Scientist: A lone aspartate sits among the largely hydrophobic residues of this site, on a STAS/SEC14 domain-containing protein from Stappiaceae.

The target sequence is: MIEHLTSFPDYVVAVRASGEVTRADYVQTVVPAAEAAMAKHIKVRVLIQIEDDANPSMGLILEDAVFGTRHLMSWGRIAIVSDADWVKRAYAFIRPIMPFELKLFSKAEAEEARVWITEDETAGNG

The starting binder, a 66-residue minibinder, is: QDEFEEMVEQIRELFEVAIELIREAKEDGEDSKIVEMAARATIAKVAVIVLIYLDKKKKKKEEEEQ

The two are predicted to dock like this:
């Protein structure tokens, strides 16, 4: 399932993924939240909390890739919050390739992730 | 249920989307930056799909071996 986290500023799309995560979950929760943010902001930031039990379908990743690529110029920072091993392996491979600013945080670092995803561009030492 | 064929299909669709974006960028007069960003994003997502497939395959093999 995908849960929209509403405790973030409206330029941040924040979600939590747990259990079985489907294409329908993405379309029903992520797309509307992202479109609402893009209607208000030139750049939209993303925070994704991936629980240890998250089991994403490959169709979910395709839908995310299609939506993200169709709005390629709309994305700013992307924070991933997870302890899952497959997430760590994916991050290590994609970080040098991804065209967006991407950071991985452990679940213990969730507060640091919130600070980073919400900070101003000029807060380079914060 | 055939996760391999699902993976192949999804990778194919990803490339189709990337090609479409590249064509649109050329028609709009956008330069190599949009093409580079699309290529990098596509490669990254292909890697994620493959890693998910391999993780699922590993889990299935472990269940069969118990």
């Amino acid at each position: 399932m995908i849960e929209h986290l509403t405790s973030f500023p409206d330029y941040v799309v924040a979600v939590r993924a747990s259990g079985e995560v489907t294409r329908a979950d993405y379309v029903q929760t992520v797309v509307p939240a992202a479109e609402a943010a893009m209607a208000k902001h030139i750049k939209v930031r993303v925070l994704i909390q991936i629980e240890d039990d998250a089991n994403p379908s490959m169709g979910l990743i395709l839908e995310d890739a299609v939506f993200g690529t169709r709005h390629l110029m709309s994305w700013g920072r992307i924070a991933i919050v997870s302890d899952a091993d497959w997430v760590k392996r994916a991050y290590a491979f994609i970080r040098p390739i991804m065209p967006f600013e991407l950071k991985l945080f452990s679940k213990a670092e969730a507060e640091e992730a919130r600070v980073w995803i919400t900070e101003d561009e000029t807060a380079g030492n914060g | 249920q055939d996760e391999f064929e699902e993976m192949v299909e999804q990778i194919r669709e990803l490339f189709e989307v990337a090609i479409e974006l590249i064509r649109e960028a050329k028609e709009d007069g956008e330069d190599s930056k949009i093409v580079e960003m699309a290529a990098r994003a596509t490669i990254a997502k292909v890697a994620v799909i493959v890693l998910i497939y391999l993780d699922k395959k590993k889990k299935k093999k472990e269940e069969e071996e118990q």

Colleague: All the structures and outcomes here are computed, so any effect on binding is a prediction that no experiment has checked. Each candidate is an edited copy of the best binder so far, the incumbent, and is compared with it.

Scientist: What does p.Arg40Val do, in the binder's second helix?

Colleague: The starting design has no reliable placement on the target, so Arg40 has no contacts to describe. The candidate ranks worse and is dropped. Its placement is also uncertain, which leaves the result unexplained.

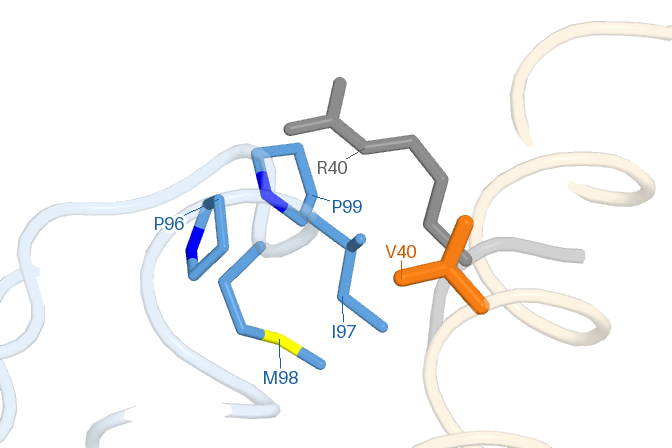
Binder edit p.Arg40Val is shown with the old side chain in gray, the new one in orange, and target Pro96, Ile97, Met98 and Pro99 in blue. These views use one predicted model apiece and draw its polar contacts as dashes; only those that persist from model to model count as bonds in the text.

Scientist: And p.Lys45His, on the same helix?

Colleague: Lys45 likewise has no dependable contacts. This candidate ranks better and becomes the incumbent. The binder now has a defined position, with His45 against target Ile61, Asp64 and Ala65 and hydrogen-bonded to Asp64, that lone aspartate. A compact ring that both packs and hydrogen-bonds may suit this spot better than a long, flexible lysine.

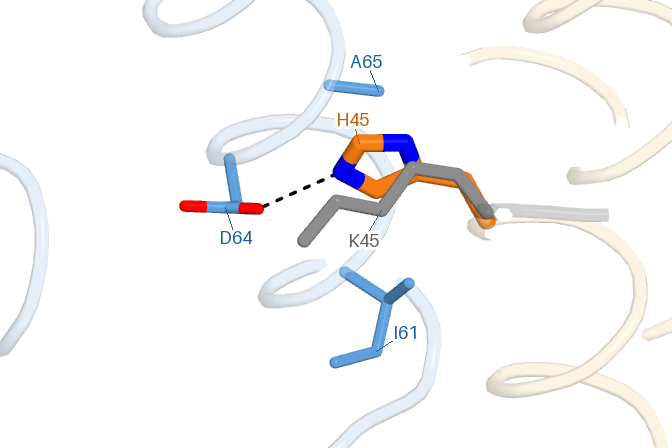
Edit p.Lys45His appears with target Ile61, Asp64 and Ala65.

Scientist: How about p.Lys56Asn, farther along?

Colleague: Lys56 hydrogen-bonds to target Asn55 and the backbone of Pro56. The edit is computed to be unfavorable, so lysine stays. Asparagine only grazes Asn55, probably lacking the reach for those bonds. A new contact between binder Arg40 and target Ile97 does not compensate.

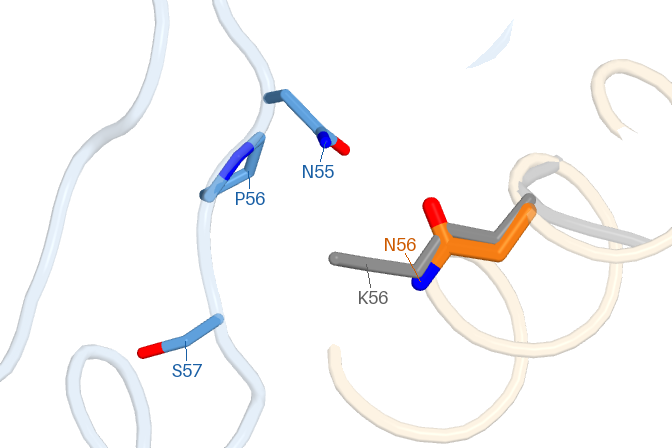
Edit p.Lys56Asn is drawn beside target Asn55, Pro56 and Ser57.

Scientist: What happens with p.Asp2Pro, at the start of the first helix?

Colleague: Asp2 makes no lasting target contact. The ranking is essentially unchanged, and the incumbent stays. Proline makes none either, and a helix's first turn often accommodates it.

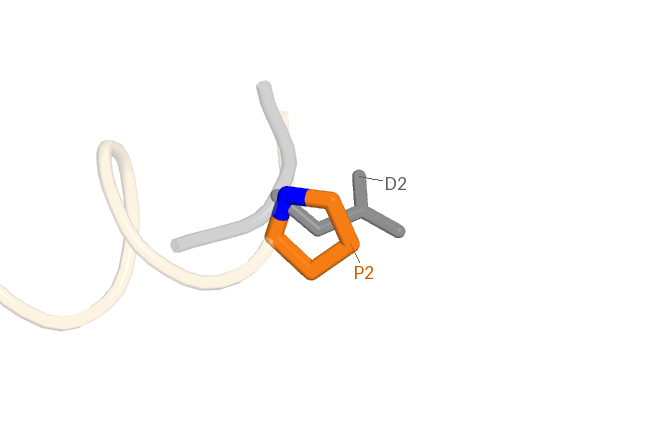
Edit p.Asp2Pro is shown with no target residue near enough to draw.

Scientist: What about p.Gln10Trp/p.Ile49Thr/p.Tyr53Ile, spanning both helices?

Colleague: All three original residues rest on target Met58, and Ile49 also meets target Ile61. The candidate ranks far worse and is discarded. The binder loses its reliable placement. Disrupted packing around Met58 is a plausible cause, but no single edit can be blamed.

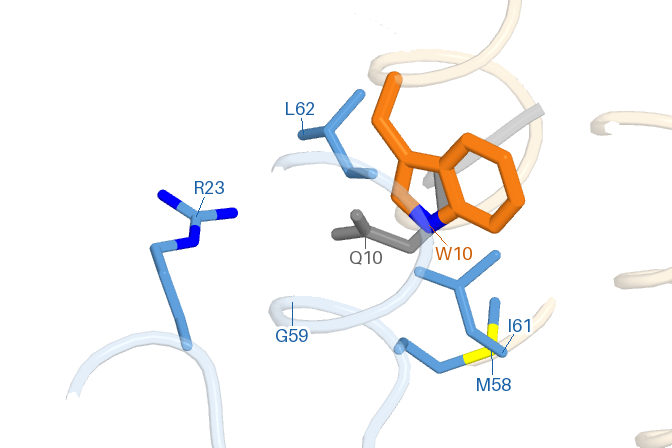
Edit p.Gln10Trp appears with target Arg23, Met58, Gly59, Ile61 and Leu62.

Scientist: And p.Gln10Tyr alone?

Colleague: Gln10 touches only target Met58. Tyrosine is predicted to be advantageous and is carried forward. It covers target Met58, Gly59 and Leu62, although binder His45 stops packing against target Asp64. Glycine has no side chain, which probably leaves room for the ring to lie along the target helix.

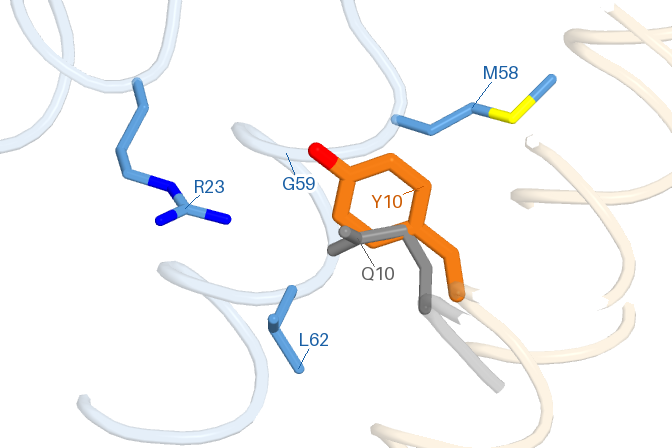
Edit p.Gln10Tyr is shown with target Arg23, Met58, Gly59 and Leu62.

Scientist: What does p.Ala38Ile do in the second helix?

Colleague: Ala38 just brushes target Thr69 and Leu72. The candidate ranks better and takes over as incumbent. Isoleucine settles against Thr69, apparently filling space alanine leaves open. Elsewhere, binder Glu24 gains a salt bridge to target Arg70, and binder His45 packs against target Asp64 again.

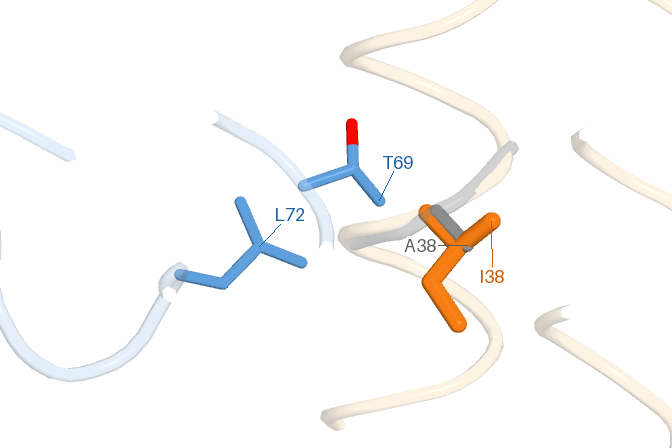
Edit p.Ala38Ile is drawn with target Thr69 and Leu72.

Scientist: How does p.Leu14Val/p.Val50Ile/p.Leu51Val fare?

Colleague: In the first helix, Leu14 contacts target Leu62. In the second, Val50 has no stable partner and Leu51 meets target Arg89 and Ala90. The combination is computed to be favorable, and all three edits are kept. Val14 touches target Leu62 and Ala65, Ile50 remains unengaged, and Val51 lies against target Trp86 and Ala90. Binder Arg40 gains a hydrogen bond to the target's Met98 backbone and a contact with its Pro99, while binder Val48 reaches target Ile94. The smaller valines may let the helices seat more closely, though no edit is isolated.

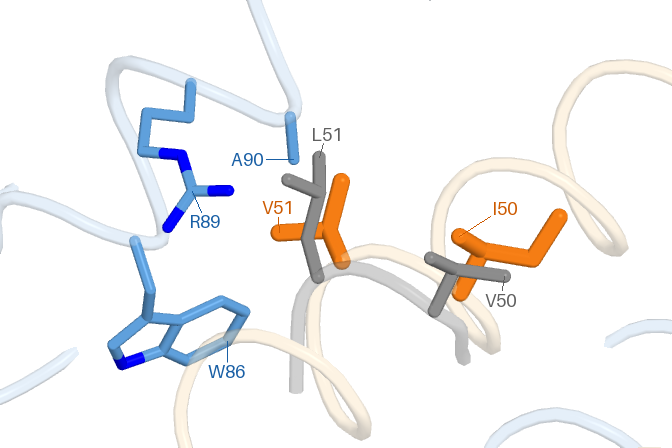
Edits p.Val50Ile/p.Leu51Val appear with target Trp86, Arg89 and Ala90.

Scientist: And p.Val8Leu, in the first helix?

Colleague: Val8 has no consistent target contact. The edit is predicted to be tolerated but is not adopted. Leucine finds no partner either, and binder Glu6 loses contact with target Met58 at no evident cost.

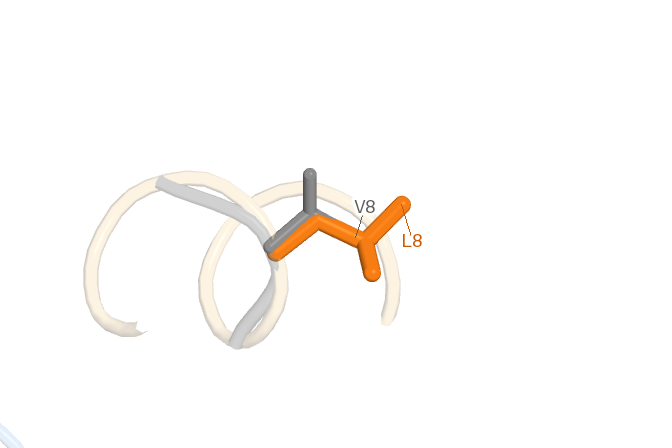
Edit p.Val8Leu has no target residue within drawing range.

Scientist: What comes of p.Ala41Leu/p.Ile52Val, both in the second helix?

Colleague: Ala41 skims target Thr69, Leu72 and Pro99, while Ile52 sits against target Pro56, Ile61 and Trp86. This pair ranks better, giving a new incumbent. Leu41 nestles among target Thr69, Met98, Pro99 and Phe100, and Val52 keeps the isoleucine's partners and adds target Met58. Binder Ala44 and Val51 gain target Met98 and Phe93, respectively, while binder Glu6 and Met7 lose target Met58 and binder Met37 loses target Met73. Filling the hydrophobic hollow near Phe100 may outweigh those losses, but the credit belongs to the pair.

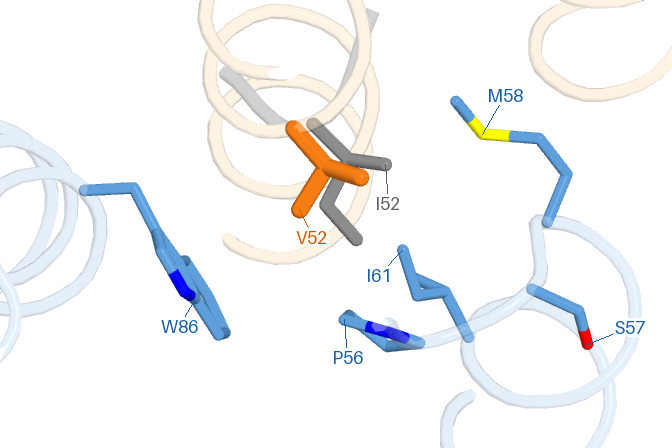
Edit p.Ile52Val is shown with target Pro56, Ser57, Met58, Ile61 and Trp86.

Scientist: What about p.Val48Leu, between those two?

Colleague: Val48 contacts target Ile61 and Ile94. The candidate ranks about level, so valine stays. Leucine has the same partners, while the contacts just gained by binder Ala44 and Val51 disappear. The extra bulk seems to add nothing.

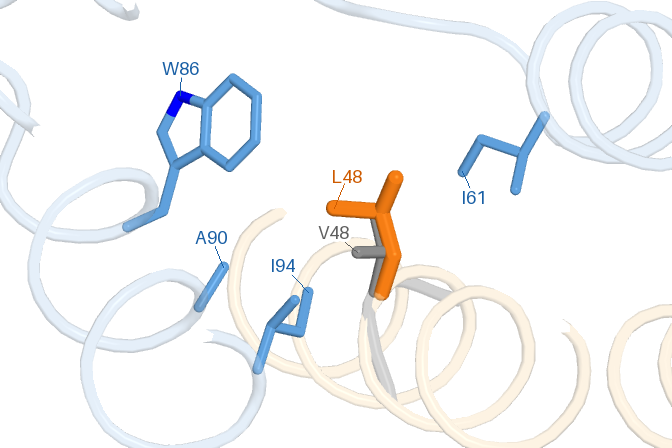
Edit p.Val48Leu appears with target Ile61, Trp86, Ala90 and Ile94.

Scientist: And p.Ala39Ile?

Colleague: Ala39, in the second helix, does not engage the target. The edit is computed to be neutral and is left out. Isoleucine finds no partner either. Binder Arg40 gains hydrogen bonds to the target backbone at Ile97 and Met98, perhaps offsetting two losses: binder Asp55's salt bridge to target Arg89 and binder Lys56's bond to target Asn55.

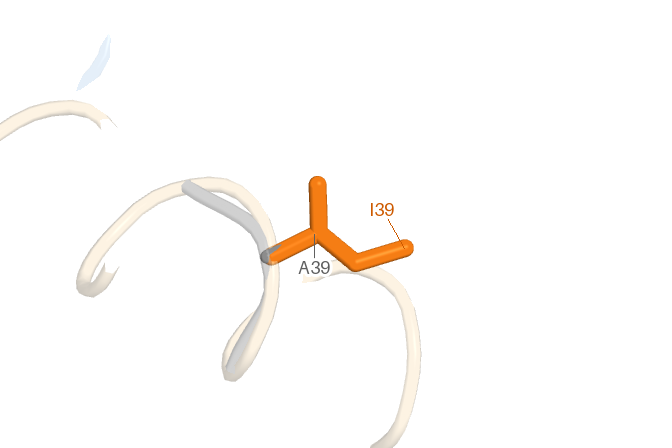
Edit p.Ala39Ile is shown without target residues, none being close enough.

Scientist: What does p.Leu41Phe do?

Colleague: Leu41 touches target Thr69, Met98, Pro99 and Phe100. Phenylalanine is predicted to be tolerated, without displacing the incumbent. It keeps those partners and adds target Gly68. Binder Arg40 again gains its two backbone bonds, binder Ala44 reaches target Ile97, and binder Lys56 loses its bond to target Asn55. Leucine probably fills the hollow well enough already.

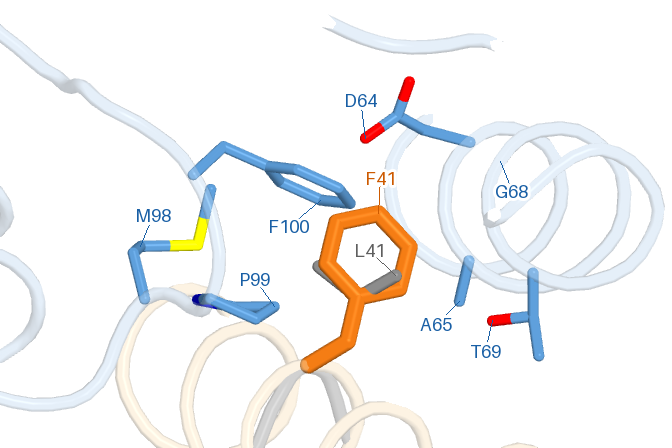
Edit p.Leu41Phe appears with target residues including Gly68, Thr69, Met98, Pro99 and Phe100.

Scientist: How about p.Tyr10Asn?

Colleague: Tyr10 spans target Met58, Gly59 and Leu62. The edit is predicted to be damaging, so tyrosine remains. Asparagine keeps only Met58, and binder Val14 also loses Leu62. Binder Arg40 gains the same backbone bonds and binder Ala44 trades target Met98 for Ile97, but a small polar side chain apparently cannot replace the ring's coverage.

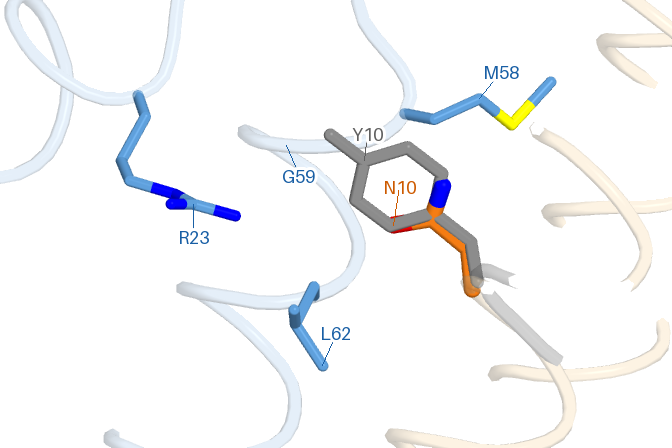
Edit p.Tyr10Asn is drawn with target Arg23, Met58, Gly59 and Leu62.

Scientist: And p.Glu13Asp/p.His45Glu/p.Tyr53His?

Colleague: Glu13 leans on target Leu62, and Tyr53 grazes target Met58. His45 packs against target Asp64 and Ala65, hydrogen-bonding to the former and to the latter's backbone. The candidate ranks far worse and is dropped. Asp13 and His53 keep similar contacts, but Glu45 loses Asp64, touching Ala65 and bonding to target Thr69. Binder Val14 loses Leu62. Repulsion between Glu45 and Asp64 is plausible, though three edits cloud the cause.

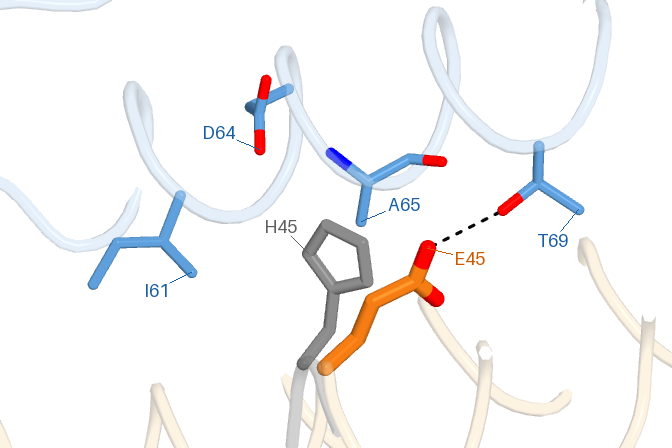
Edit p.His45Glu appears with target Ile61, Asp64, Ala65 and Thr69.

Scientist: What about the charge reversals p.Lys33Glu/p.Lys57Glu?

Colleague: Neither of these second-helix lysines holds a target contact. The ranking hardly moves and the incumbent stands, probably because the glutamates also stay unengaged. Binder Ala47 gains target Phe93, binder Arg40 and Leu41 lose target Pro99, and binder Ala44 loses target Met98.

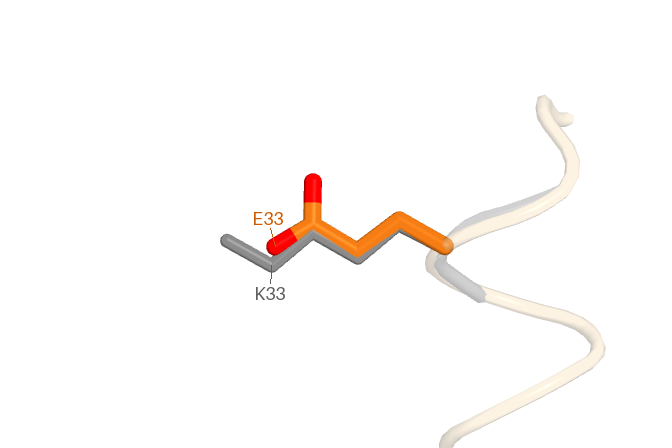
Edit p.Lys33Glu is shown with no target residue close enough to include.

Scientist: How does p.Ile43Val/p.Lys56Phe/p.Lys59His do?

Colleague: Ile43 rests on target Ile97, Lys56 bonds to target Asn55 and the Pro56 backbone, and Lys59 brushes target Trp86. The set is computed to be unfavorable and is not kept. Val43 retains Ile97, but Phe56 and His59 make no lasting contact. Target Met58 gains binder Met7 and loses binder Val52, and binder Arg40 adds its backbone bonds. Losing Lys56's hydrogen bonds is a likely contributor, since the asparagine edit alone also ranks worse.

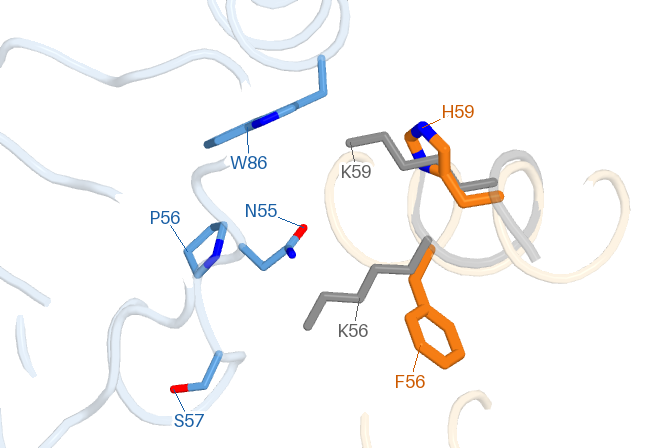
Edits p.Lys56Phe/p.Lys59His appear with target Asn55, Pro56, Ser57 and Trp86.

Scientist: And p.His45Val?

Colleague: His45 both packs and hydrogen-bonds at target Asp64 and Ala65. The edit is predicted to be severely damaging, so histidine stays. Valine touches only Ala65 and forms neither bond. Binder Val14 and Ile34 lose target Leu62 and Met73, respectively, and binder Ala44 shifts from target Met98 to Ile97. This suggests that histidine's polar contacts help position the whole interface.

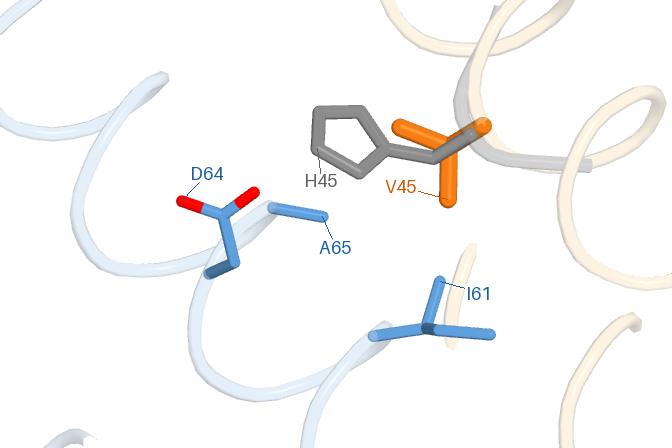
Edit p.His45Val is shown with target Ile61, Asp64 and Ala65.

Scientist: Which design is best overall?

Colleague: The one carrying p.Gln10Tyr/p.Leu14Val/p.Ala38Ile/p.Ala41Leu/p.Lys45His/p.Val50Ile/p.Leu51Val/p.Ile52Val. It ranks far better than the start and has a confidently predicted interface.

Its sequence is: QDEFEEMVEYIREVFEVAIELIREAKEDGEDSKIVEMIARLTIAHVAVIIVVYLDKKKKKKEEEEQ

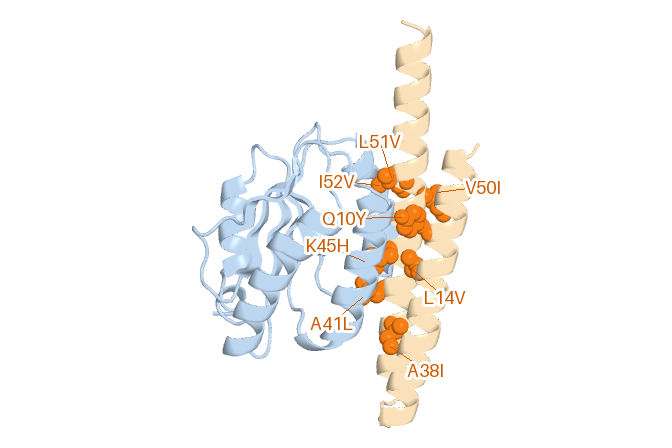
The whole final complex shows the target in pale blue, the binder in pale orange, and side chains that differ from the start as orange spheres.

Scientist: So what does this target want from a binder?

Colleague: The predictions favor histidine at binder position 45, hydrogen-bonded to target Asp64 and the Ala65 backbone, with hydrophobic packing around it. On the first helix, they favor Tyr10 lying across target Met58, Gly59 and Leu62. On the second, they favor Ile38 against target Thr69, leucine or phenylalanine at 41 beside the target's Met98 to Phe100 loop, and valine or leucine at 48 against target Ile61 and Ile94. Binder Ile49 covers target Met58 and Ile61. Compact valines at 51 and 52 fit against target Trp86, though their support comes from combined edits. At the edge, the predictions favor a long hydrogen-bond donor, Lys56, reaching the target's Asn55 and Pro56 loop.

They argue against valine, lysine and probably glutamate at 45, asparagine at 10 or 56, and changing the residues around target Met58 all at once. Edits at binder positions away from the interface, such as 2, 8, 33, 39 and 57, bring no predicted gain.